Changing a minibinder for a Roadblock/LAMTOR2 domain protein

The target is a Roadblock/LAMTOR2 domain-containing protein from Thermoprotei.

Target sequence: MIQDKLYLNTWYRLYIPGDYVSEKATNVQVILDELRKINPDIEACSLISADGLPIVSVIPSGTDENKIAAMAAAIESVSERVINELQRGDLKQVYIEGTKGGVIVVNMGLDTALVVIMKPKAKLGLVLLDVRETIKKLLRLEFFSQST

Starting binder sequence: SKKELIKRFVKELKEAMPDLSPADIEAYKRLVELMTPDQIVAGAEALRKARGSDSMPQQKLKAAIRAYAKNPNDPELEQALKKAFFQFYLYQQR

Every structure and effect on binding described here is a computed prediction, presumably a sensible guess, and none has been measured.

1. What happens with Gln87Arg, at a glutamine in binder helix 5 that lies against target Ile55 and hydrogen-bonds to the backbone of target Leu110 and Asp111? The modelled interface deteriorates sharply, and the starting design remains the incumbent, the best so far. The variant cannot be placed reliably on the target. Arginine is probably too long to reproduce the glutamine's hydrogen bonds.

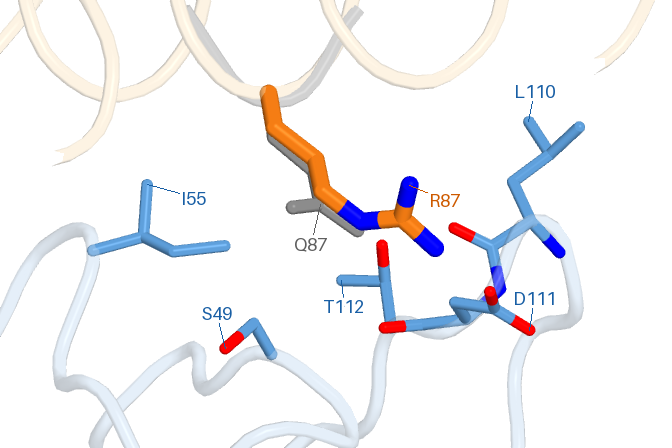
Gln87Arg, with the old side chain in gray, the new one in orange, and target residues including Ile55, Leu110 and Asp111 in blue. The close-ups each come from a single predicted structure, whose polar contacts are dashed; the text goes by what most predictions agree on, which may be fewer bonds.

2. How does Arg94Glu fare, reversing the charge of the binder's last residue, which rests on target Val56? It makes the modelled interface deteriorate greatly, leaving the binder's position uncertain. Something about arginine's shape or charge seems to matter, though a contact with valine does not reveal what.

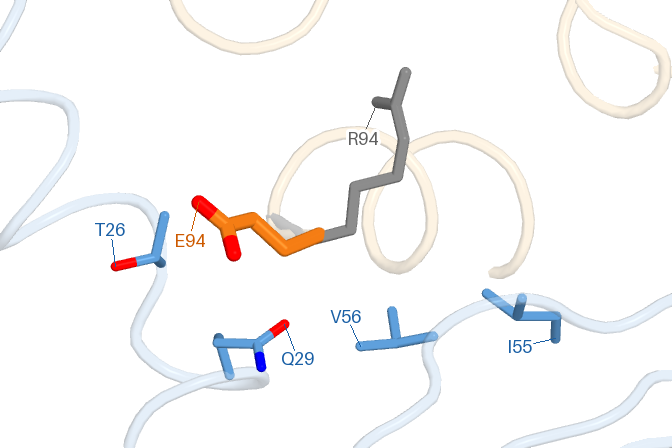
Arg94Glu beside target Thr26, Gln29, Ile55 and Val56.

3. Leu31, in binder helix 2, only grazes target Phe144, so what does Leu31Ile do? The modelled interface holds about level, and the change is not kept. Isoleucine makes fuller contact with Phe144, but the binder shifts and its Ala42 leaves target Phe143. The gain and the loss may cancel.

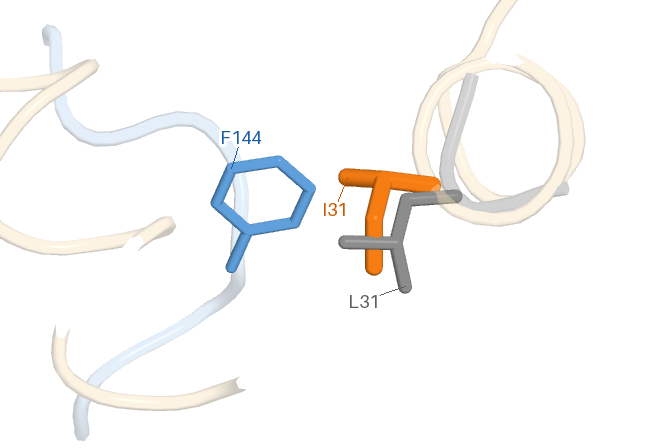
Leu31Ile next to target Phe144.

4. What comes of Arg94Leu, which offers target Val56 a hydrophobic neighbour in place of the binder's terminal arginine? The modelled interface deteriorates severely, and no dependable arrangement of the two chains emerges. Leucine would ordinarily suit valine, so the arginine probably supplies more than nonpolar contact.

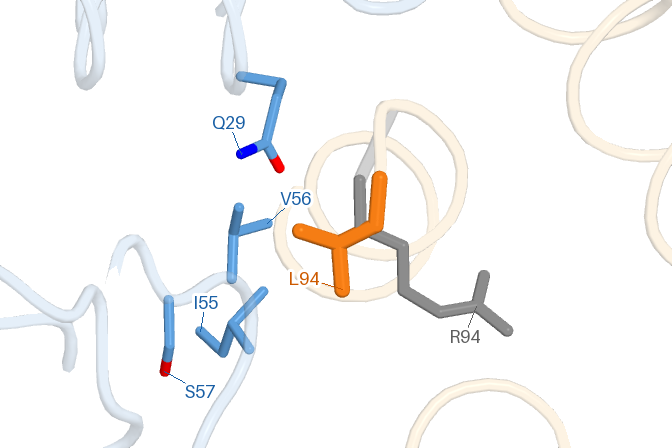
Arg94Leu with target Gln29, Ile55, Val56 and Ser57.

5. Leu90 in binder helix 5 brushes target Val28, Leu47, Ile55, Val56, Thr112 and Leu141. What is the effect of Leu90Met? The modelled interface deteriorates, and the new contacts are too uncertain to describe. Branched leucine may fit this largely hydrophobic patch better than the more flexible methionine.

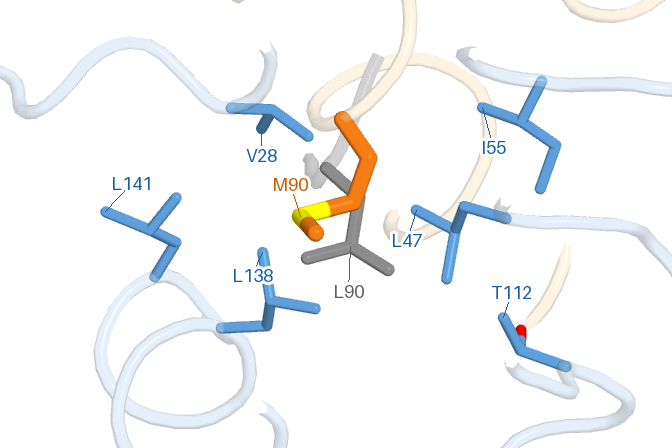
Leu90Met among target Val28, Leu47, Ile55, Thr112, Leu138 and Leu141.

6. What if Tyr91Leu replaces the ring in binder helix 5 that leans on target Ile55? A large deterioration of the modelled interface follows, with no trustworthy placement of the binder. Leucine is hydrophobic too, but it may lack the reach and flat face needed to cover Ile55.

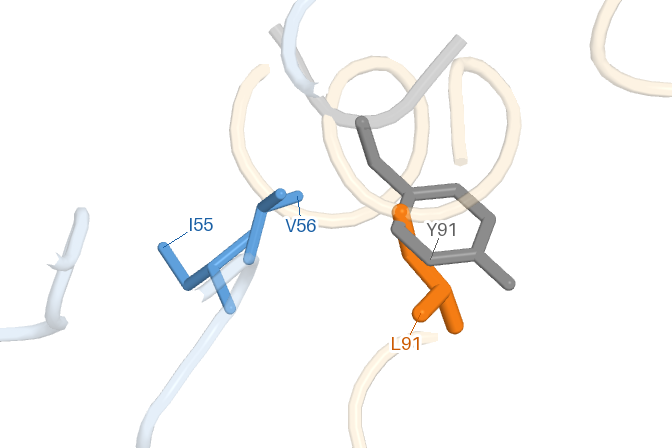
Tyr91Leu near target Ile55 and Val56.

7. Where does Phe86Leu lead, given that this phenylalanine in binder helix 5 touches target Met108, Leu110, Leu141 and Glu142? The modelled interface deteriorates steeply, so the starting design is still the incumbent. How the variant would sit is unclear. The smaller leucine probably cannot span the surface that the aromatic ring covers.

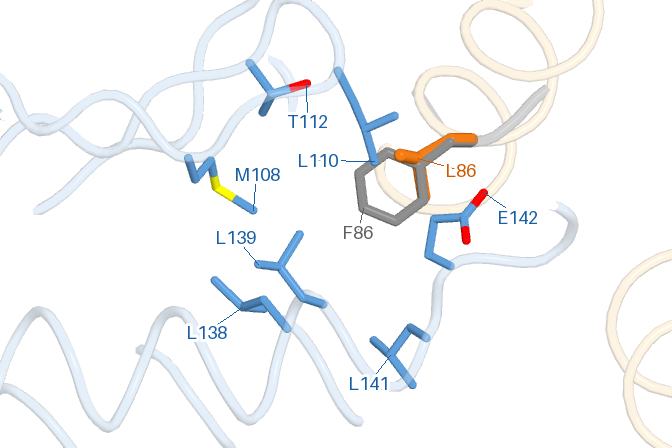
Phe86Leu amid target residues including Met108, Leu110, Leu141 and Glu142.

8. How does the design respond to Met56Pro, at a methionine in binder helix 4 that contacts target Leu53? The modelled interface improves, and this variant becomes the incumbent. Proline keeps the Leu53 contact while the binder shifts, settling its Leu90 against target Val28 and Leu141 and drawing its Ala42 off target Phe143. The benefit may come from a stiffer local backbone and the better seating of Leu90.

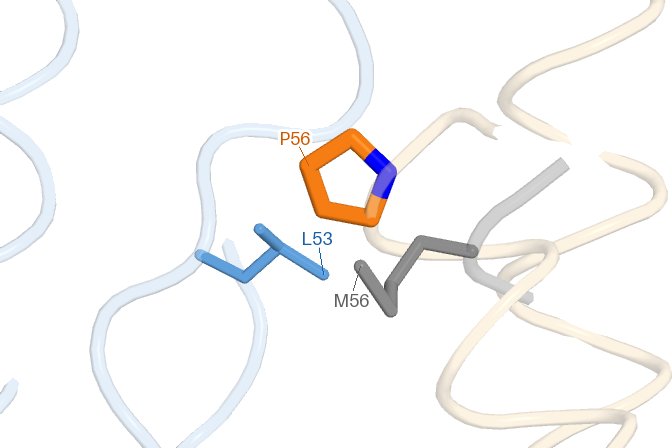
Met56Pro alongside target Leu53.

9. In the new incumbent, Gln39 of binder helix 3 lies against target Phe143. What does Gln39Asp bring? This step improves the modelled interface and is carried forward with Pro56. Aspartate still touches Phe143 and adds a salt bridge to target Lys24, the likeliest source of the gain. The binder also moves: its Ala42 meets target Lys24 and Phe143, its Leu90 leaves target Val28, and its Asp38 approaches the like charge of target Glu23.

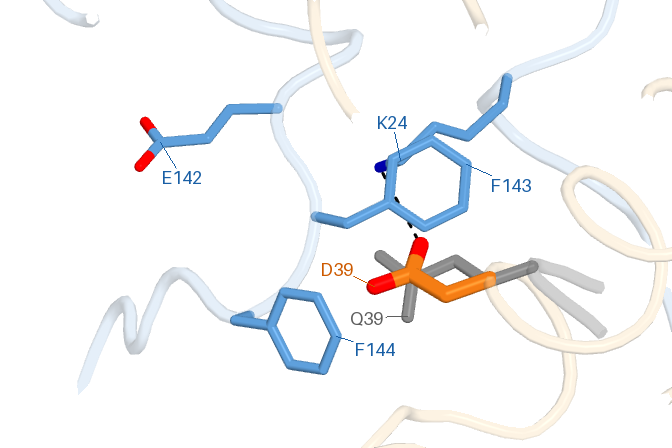
Gln39Asp with target Lys24, Glu142, Phe143 and Phe144.

10. What follows from Met35Val, which shortens a binder loop residue touching target Phe143 and Phe144? The modelled interface deteriorates relative to the incumbent. Valine reaches only Phe144, and the binder shifts. Its Val32 and Phe85 gain contact with Phe144 and its Lys82 hydrogen-bonds to target Ser147, but its Ala42 loses target Lys24 and its Phe86 loses target Thr112. Valine seems too short to bridge the two rings.

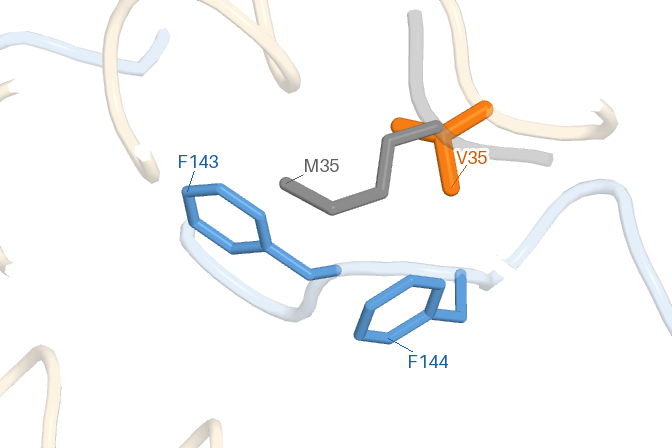
Met35Val beside target Phe143 and Phe144.

11. And Met35Phe, which presents an aromatic ring to those same two target phenylalanines? Here the modelled interface also deteriorates, so Met35 stays. The new ring touches both, and binder Asp38 comes against target Glu23, but target Thr112 loses its contact with binder Phe86 and its hydrogen bond with binder Gln87. Methionine's mix of length and flexibility may let it reach both rings without disturbing helix 5.

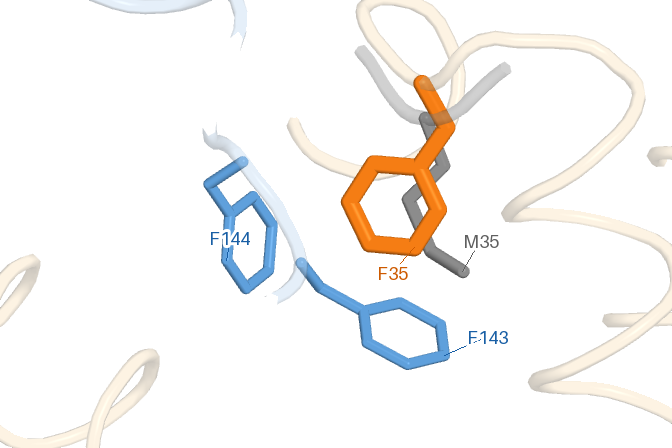
Met35Phe beside target Phe143 and Phe144.

12. What results when Arg94Trp puts a bulky ring at the binder's end, where arginine meets target Val56? The modelled interface deteriorates heavily. Tryptophan touches target Gln29, Leu32, Val56 and Val58, so the contacts do not explain the loss. Taken with glutamate and leucine, it suggests that this position favors arginine's positive charge or its long, flexible shape.

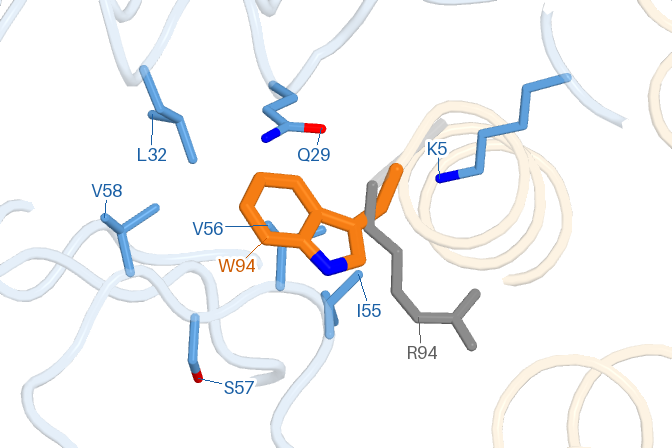
Arg94Trp among target residues including Gln29, Leu32, Val56 and Val58.

13. Ala42 in binder helix 3 sits against target Lys24 and Phe143, so how does the larger side chain of Ala42Leu fare? The change makes the modelled interface deteriorate and is dropped. Leucine keeps both partners, but binder Leu31 parts from target Phe144 and binder Tyr89 from target Lys24. The extra bulk may prop the surfaces apart, outweighing any relief as binder Asp38 moves away from target Glu23.

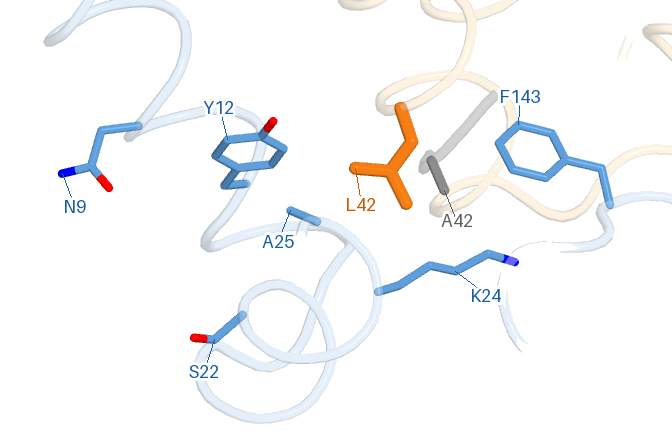
Ala42Leu with target residues including Ser22, Lys24, Ala25 and Phe143.

14. What does Asp38Ile do, removing a charge in binder helix 3 that touches target Ser22 and lies near the similarly negative target Glu23? The modelled interface deteriorates, and the aspartate is retained. Isoleucine contacts target Ile16 instead, binder Val41 meets target Tyr12, and binder Gln93 and Arg94 form backbone hydrogen bonds to target Asn27, while binder Phe86 loses target Thr112. A polar side chain beside Ser22 may be worth more than avoiding the repulsion.

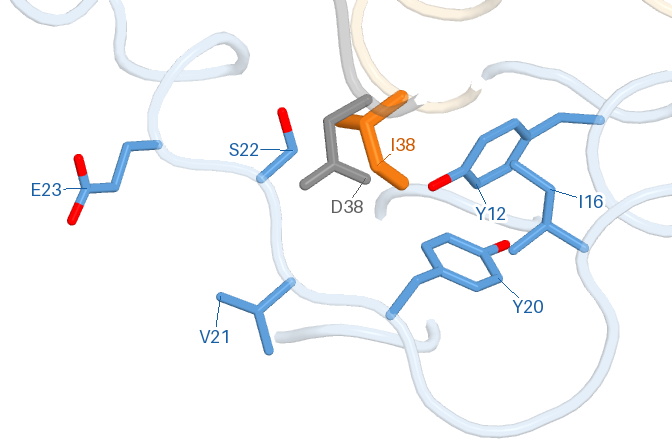
Asp38Ile near target residues including Tyr12, Ile16, Tyr20, Ser22 and Glu23.

15. Pro57 in binder helix 4 has no consistent contact with the target. What happens with Pro57Phe? The modelled interface improves, making this variant the incumbent. Phenylalanine lies across target Leu53, Pro54 and Ile55. Covering this hydrophobic stretch probably more than compensates as binder Phe86 and Gln87 lose their interactions with target Thr112.

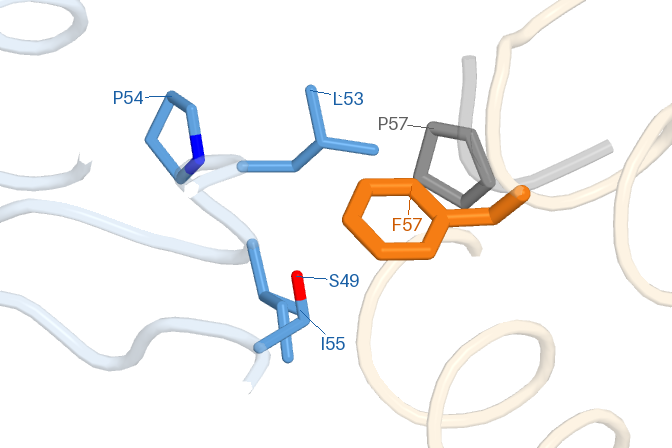
Pro57Phe with target Ser49, Leu53, Pro54 and Ile55.

The best design overall carries Gln39Asp + Met56Pro + Pro57Phe, and its modelled interface, which is predicted with confidence, improves greatly on that of the starting design.

Final binder sequence: SKKELIKRFVKELKEAMPDLSPADIEAYKRLVELMTPDDIVAGAEALRKARGSDSPFQQKLKAAIRAYAKNPNDPELEQALKKAFFQFYLYQQR

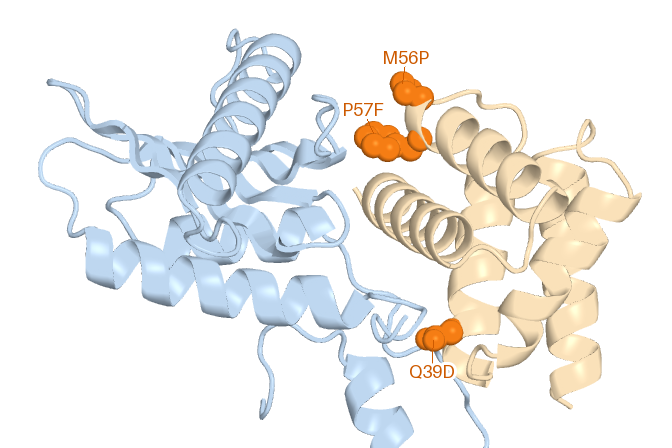
The whole final complex, with the target pale blue, the binder pale orange, and the side chains from Gln39Asp + Met56Pro + Pro57Phe as orange spheres.

What, then, does this target want from a binder? The predictions favor a helix 5 that matches the target's hydrophobic surface closely: aromatic Phe86 against target Met108, Leu110 and Leu141, branched Leu90 against target Leu47 and Leu141, and aromatic Tyr91 on target Ile55. They also favor keeping binder Gln87 for its hydrogen bonds to the backbone of target Leu110 and Asp111, and binder Arg94 beside target Val56. In helix 4, they prefer proline at 56 and a hydrophobic ring at 57 to cover target Leu53 through Ile55.

Around target Phe143 and Phe144, the favored binder has a long, flexible Met35 and a small Ala42, supported by Leu31, Lys82, Phe85 and Tyr89. Nearby it is polar, with Asp39 pairing with target Lys24 and Asp38 hydrogen-bonding to target Tyr20, Ser22 and the Glu23 backbone. Binder Lys60 and Lys83 form modelled salt bridges with target Asp51 and Asp111, respectively, although no step tests them.

The predictions weigh most heavily against trading the rings at binder positions 86 and 91 for leucine, putting arginine at 87, or replacing Arg94. They also disfavor valine or phenylalanine at 35, isoleucine at 38, leucine at 42 and methionine at 90, even where such a change adds contacts.